Scientist: The target is a MerR family transcriptional regulator from Bacillota: MFLFDYHGSSDKGAVEMNRKEVQAWFPLRDEELQSFEQAGLYDHPKAENGLMEYDDKDIKRLSLLVTLTQIGMNMEDIKTYIGYERCDIDQKSKKVLLLKKHRQALLEKLHDQQKCIDCLDMLLYDLQGCCCKR

The starting nanobody, numbered sequentially like the target, is: QVQLQESGGGLVQAGGSLRLSCAGSGRFFRYFDVAWFRQAPGKEREFVSSIGGFGGSTVYRDSVKGRFTIARDNAANAVYLQMNSLKPEDTAVYYCAAIFHFSGQEYWGQGTQVTVSS

Colleague: All structures and binding effects here are model predictions, so experiments could show something different.

Scientist: The binder's Phe28 rests against target Met17, Glu21 and Trp25, and its Phe32 against Trp25. Is it worth putting valine in place of Phe28 and tryptophan in place of Phe32?

Colleague: Probably not; binding is predicted to fall sharply. No reliable pose emerges, so neither replacement can be singled out. The starting design stays our template, the best so far.

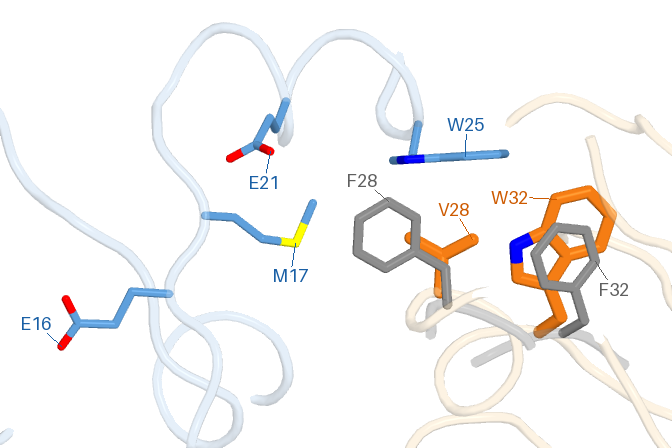
Val28 and Trp32 near target Met17, Glu21 and Trp25, with old side chains gray, new ones orange and target residues blue. Dashes in these pictures mark polar contacts in a single prediction; the text follows the consensus of the predictions, so the two can differ.

Scientist: Should aspartate in place of Phe100 with glutamate in place of Tyr107 be avoided? Phe100 lies on target Trp25 and Phe26; Tyr107 only grazes Trp25.

Colleague: Yes, predicted binding drops steeply, with no dependable pose. Carboxylates may be poor partners for that aromatic patch.

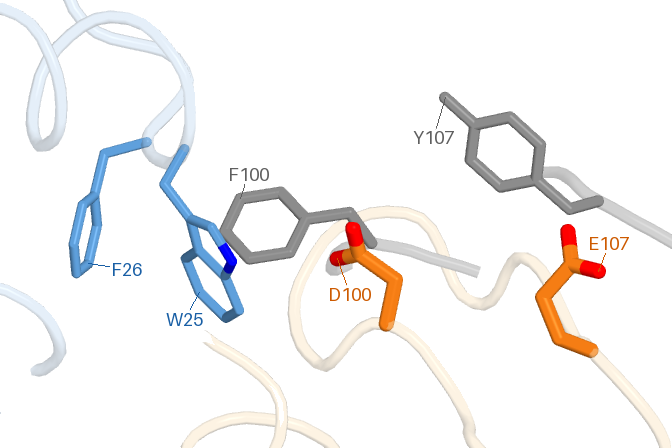
Asp100 and Glu107 with target Trp25 and Phe26.

Scientist: Tyr31 touches target Met17 and Ile59 and hydrogen-bonds to target Asp56. Does isoleucine in place of Tyr31, with tyrosine in place of Phe100, improve affinity?

Colleague: No, predicted affinity is far lower, and the pose is uncertain. Isoleucine cannot make that hydrogen bond, which may contribute.

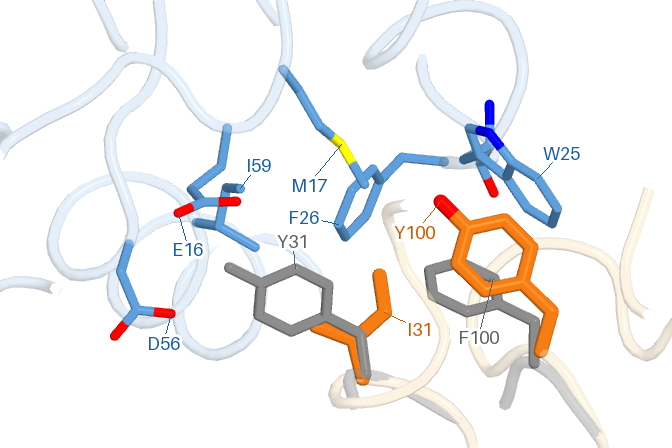
Ile31 and Tyr100, overlaid on the earlier pose, with target Trp25, Asp56 and Ile59.

Scientist: Is leucine in place of Phe28 worthwhile, with lysine in place of Ser103, which just brushes target Trp25?

Colleague: Probably, yes. A gain in binding is predicted, and this becomes the template. Leu28 keeps target Met17 and Trp25, while Lys103 lies against Trp25 and hydrogen-bonds to the backbone of target Ala24. Either could be responsible.

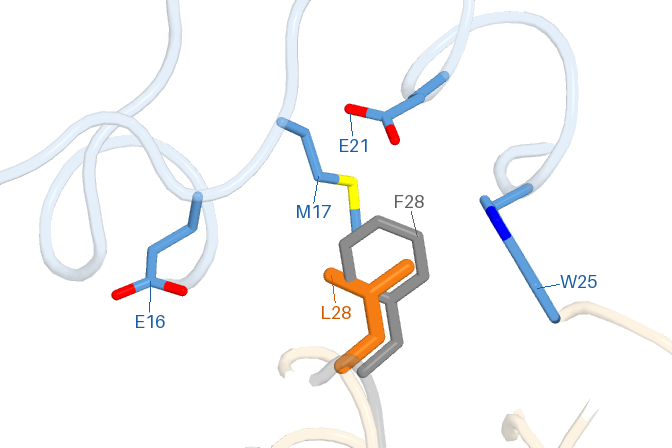
Leu28 with target Met17, Glu21 and Trp25.

Scientist: Should I avoid aspartate in place of Gly55, which has no stable target contact?

Colleague: No, it boosts predicted binding and joins the template. Asp55 makes no stable contact either, and binder Phe54 loses target Ile59, so the contacts don't explain the gain.

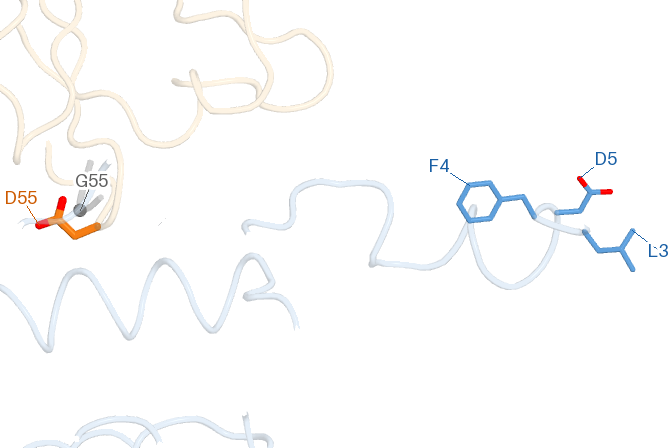
Asp55 with target Leu3, Phe4 and Asp5.

Scientist: Arg27 hydrogen-bonds to the backbone of target Glu16 and salt-bridges target Glu21. Tyr31 now touches target Val15, Ile59 and Asp56. Does asparagine in place of Arg27, with glutamate in place of Tyr31, raise affinity?

Colleague: No, it is predicted to plunge, with no convincing pose. Removing a positive charge and adding a negative one probably suits this acidic surface badly.

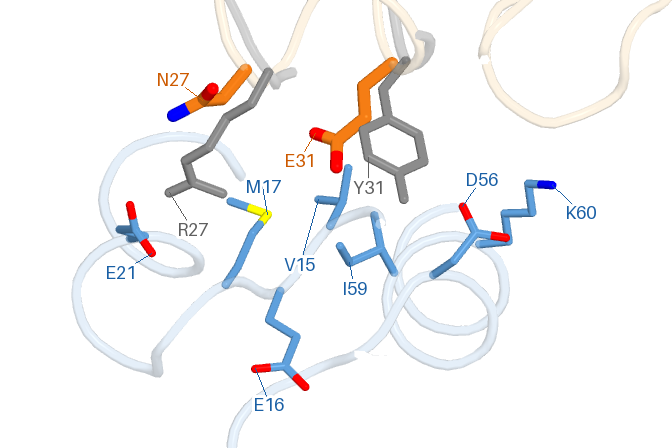
Asn27 and Glu31, overlaid on the earlier pose, with target Glu16, Glu21 and Asp56.

Scientist: Phe102 sits against target Phe26, Pro27, Ser63 and Val66. Is tyrosine in place of Phe102 worth trying, with arginine in place of Tyr31?

Colleague: Probably not; a large loss of binding is expected. Arg31 salt-bridges target Glu16 and Asp56, and Tyr102 hydrogen-bonds to Ser63, but the binder shifts. The added polar bonds apparently don't make up for the altered fit.

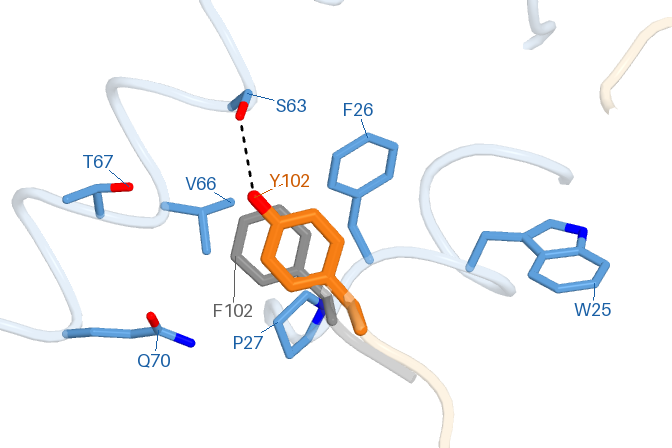
Tyr102 with target Phe26, Pro27, Ser63 and Val66.

Scientist: Phe54 contacts target Phe26, Lys60 and Ser63. Should tyrosine in place of Phe54, with isoleucine in place of Tyr31, be avoided?

Colleague: Yes, modelled binding drops heavily. The binder moves, Tyr54 loses Phe26, and Ile31 scarcely reaches target Val15, Met17 and Ile59. Isoleucine may be too short here.

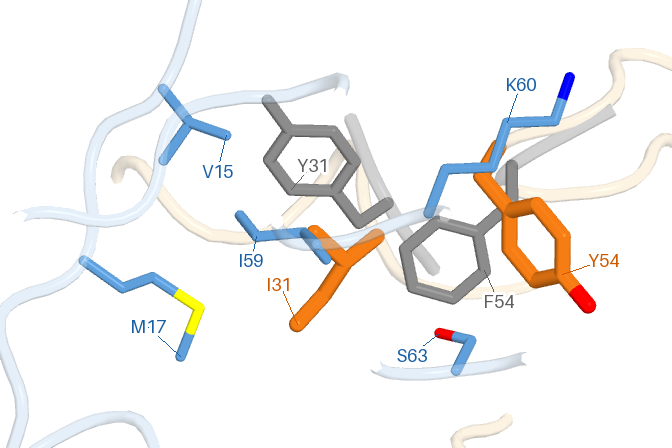
Tyr54 and Ile31 with target Val15, Ile59, Lys60 and Ser63, the old binder overlaid on the new pose.

Scientist: Does affinity improve with isoleucine in place of Tyr31 and methionine in place of Phe100, the ring on target Trp25 and Phe26?

Colleague: No, predicted affinity falls a long way, and no trustworthy pose appears. Ile31 recurs in these losses, making it a suspect, though it always has a partner.

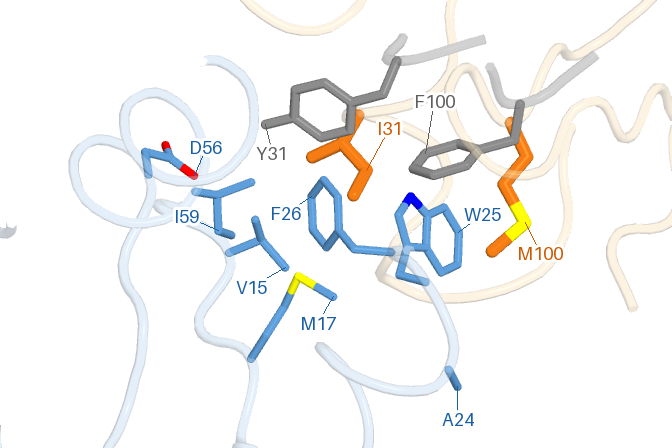
Ile31 and Met100 with target Trp25, Phe26, Asp56 and Ile59.

Scientist: Is glutamine in place of Arg27, target Glu21's partner, worth pairing with methionine in place of Phe102?

Colleague: Probably not; binding is predicted to fall. Gln27 keeps the backbone bond to target Glu16 but loses the salt bridge. Met102 touches the same four residues as phenylalanine. The missing charge or the missing ring could be the cost.

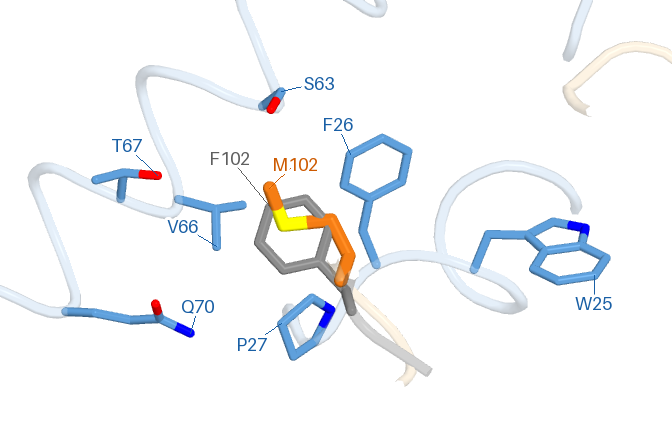
Met102 with target Phe26, Pro27, Ser63 and Val66.

Scientist: Should I avoid aspartate in place of the binder's Gly56, which has no lasting contact, with lysine in place of Phe100, on target Trp25 and Phe26?

Colleague: No, predicted binding rises, and both enter the template. Lys100 lies along Trp25 and takes over the Ala24 backbone bond from Lys103, while Tyr31 gains target Met17 and Trp25. The new aspartate has no lasting contact. Lysine's greasy stem and charged tip may suit this spot, but its share of the gain is unknown.

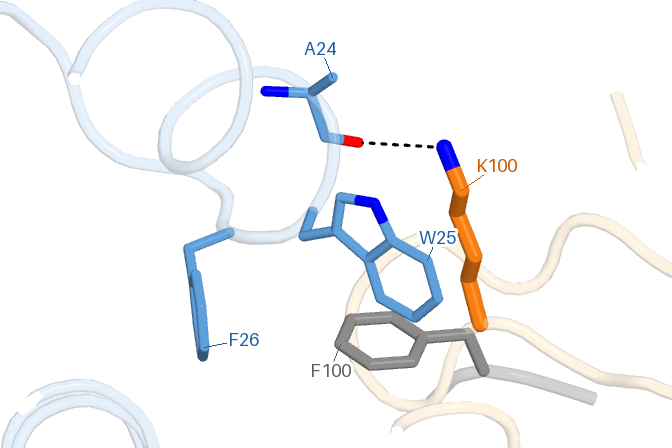
Lys100 with target Ala24, Trp25 and Phe26.

Scientist: Does methionine in place of Tyr31, with histidine in place of Phe32, our ring on target Trp25, help affinity?

Colleague: No, computed affinity is much lower. His32 still meets Trp25, but Met31 keeps only Trp25 and Ile59, losing target Val15, Met17 and Asp56. Lys100 also loses its backbone bond. Tyrosine's combination of ring and hydroxyl seems hard to replace.

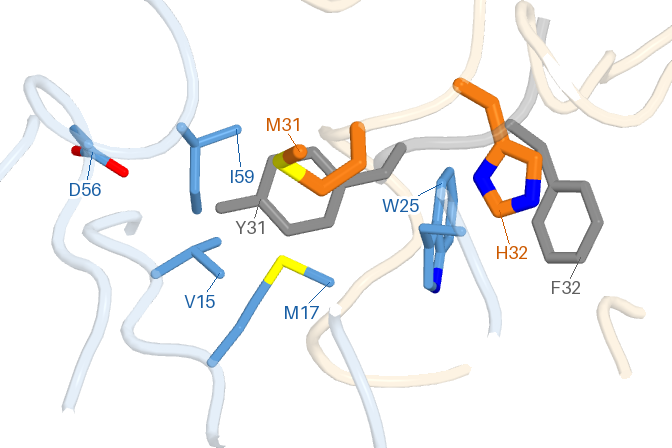
Met31 and His32 with target Met17, Trp25, Asp56 and Ile59.

Scientist: Is threonine in place of Phe102 worthwhile alone, where the ring spans target Phe26, Pro27, Ser63 and Val66?

Colleague: Probably not; binding is predicted to fall sharply. Thr102 gains a hydrogen bond to target Trp25's backbone but loses Ser63 and Val66, and Lys100 and Lys103 lose their backbone bonds. It is likely too small to fill the site.

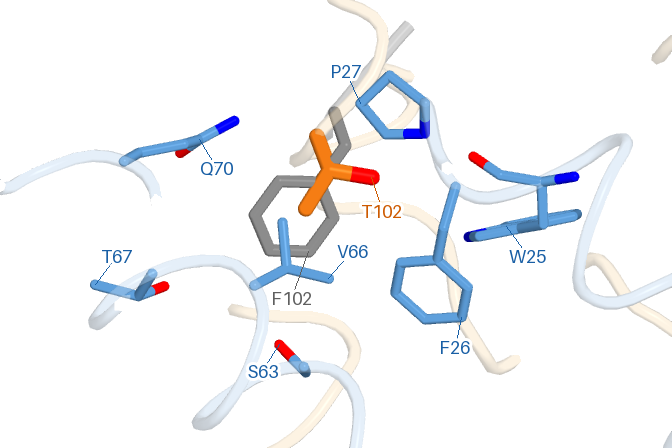
Thr102 with target Trp25, Phe26, Pro27, Ser63 and Val66.

Scientist: Lys103 now hydrogen-bonds to target Gln23's backbone and touches Trp25 and Phe26. Should serine in place of Lys103 be avoided?

Colleague: Not necessarily; it's predicted to be about neutral, and the template keeps lysine. Ser103 makes no consistent contact, though binder Arg30 regains a salt bridge to target Asp56. Lys103 looks dispensable here, hinting that Leu28 drove their earlier joint gain.

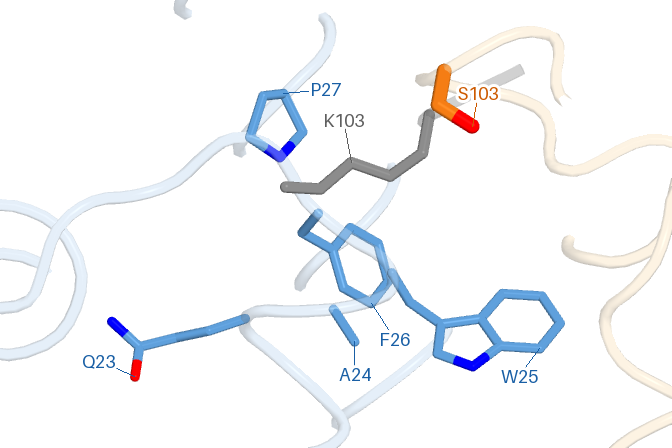
Ser103 with target Gln23, Trp25 and Phe26.

Scientist: Tyr31 reaches target Val15, Met17, Trp25, Ile59 and Asp56. Does histidine in place of Tyr31 improve affinity?

Colleague: No, predicted affinity drops. His31 keeps Met17 and Trp25 and hydrogen-bonds to target Glu16, but loses the other three. The smaller ring probably cannot span the same surface.

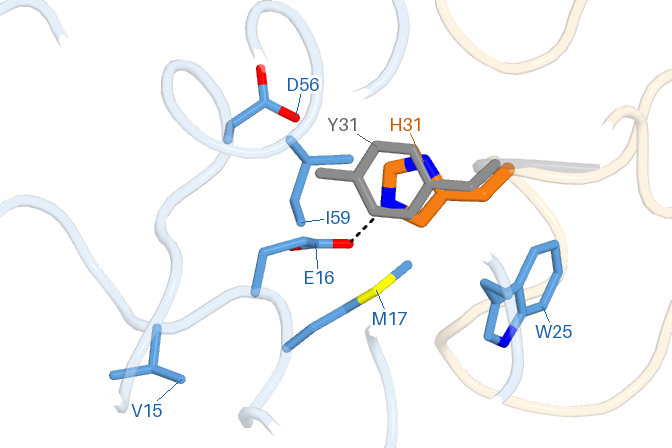
His31 with target Glu16, Met17, Trp25, Asp56 and Ile59.

Scientist: Is tryptophan in place of Lys100, which holds target Ala24 and Trp25, worth combining with glutamine in place of Phe102?

Colleague: Probably not; far weaker binding is expected. The pose changes, with Trp100 on target Trp25 and Phe26. Gln102 hydrogen-bonds to Ser63 but loses Pro27, and Tyr31 leaves Met17 and Trp25. Added bulk at 100 or polarity at 102 may displace the binder.

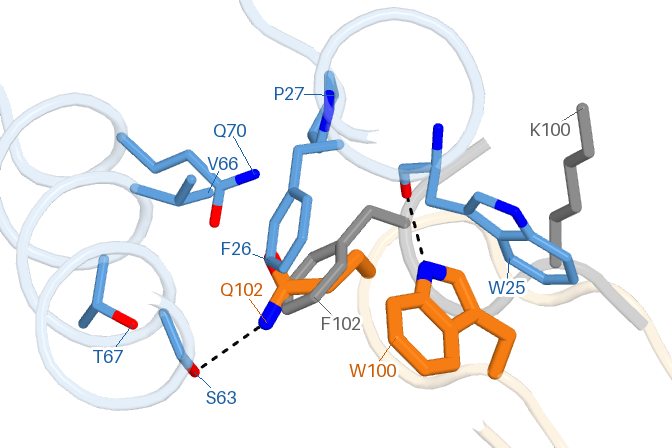
Trp100 and Gln102 with target Trp25, Phe26, Pro27 and Ser63.

Scientist: Should tyrosine in place of Arg27, with isoleucine in place of Phe102, be avoided? The old residues hold target Glu16 and Glu21, and the patch around Pro27, respectively.

Colleague: Yes, predicted binding drops greatly, without a credible pose. Losing both the charge and the flat ring may be too much.

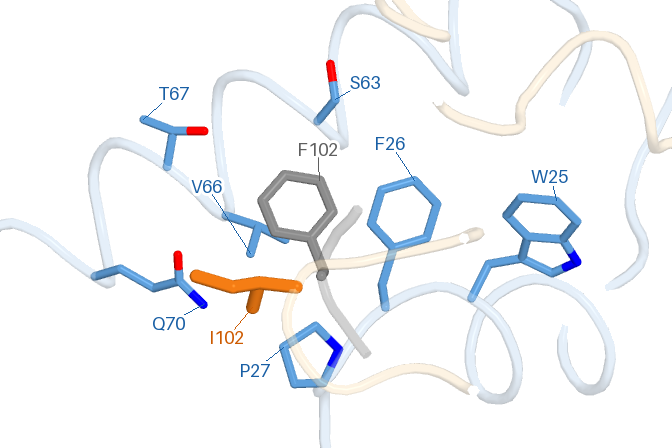
Ile102, overlaid on the earlier pose, with target Phe26, Pro27, Ser63 and Val66.

Scientist: Does lysine in place of Arg27 improve affinity at that Glu16 and Glu21 site?

Colleague: No, predicted affinity is about steady, so arginine stays. Lys27 preserves both the backbone bond and the salt bridge, suggesting either positive side chain serves.

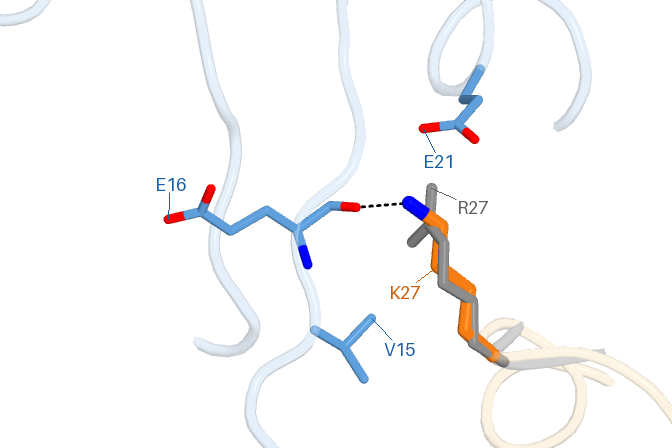
Lys27 with target Val15, Glu16 and Glu21.

Scientist: Which design is best overall?

Colleague: The template carrying Leu28, Asp55, Asp56, Lys100 and Lys103. It has a confidently modelled interface and is predicted to bind far better than the start: QVQLQESGGGLVQAGGSLRLSCAGSGRLFRYFDVAWFRQAPGKEREFVSSIGGFDDSTVYRDSVKGRFTIARDNAANAVYLQMNSLKPEDTAVYYCAAIKHFKGQEYWGQGTQVTVSS

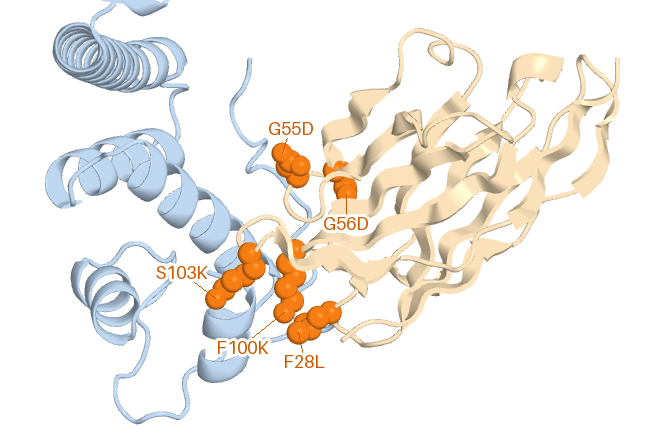
The final complex, with the target pale blue, the binder pale orange and side chains that differ from the start as orange spheres.

Scientist: What does this target want from a binder?

Colleague: The predictions favor surrounding target Trp25 with binder Leu28, Tyr31, Phe32 and Lys100, and covering the neighboring patch with Phe54 and Phe102. The clearest preferences are tyrosine at 31, reaching target Asp56, and phenylalanine at 102, spanning target Phe26, Pro27, Ser63 and Val66. Position 27 appears to need a positive charge for target Glu21, while 103 is forgiving. Aspartate at 55 helps for unexplained reasons; the binder's Asp56 and Lys100 are supported only as a pair. Avoid shrinking the rings at 31 and 102, or trading their fit for extra polar bonds.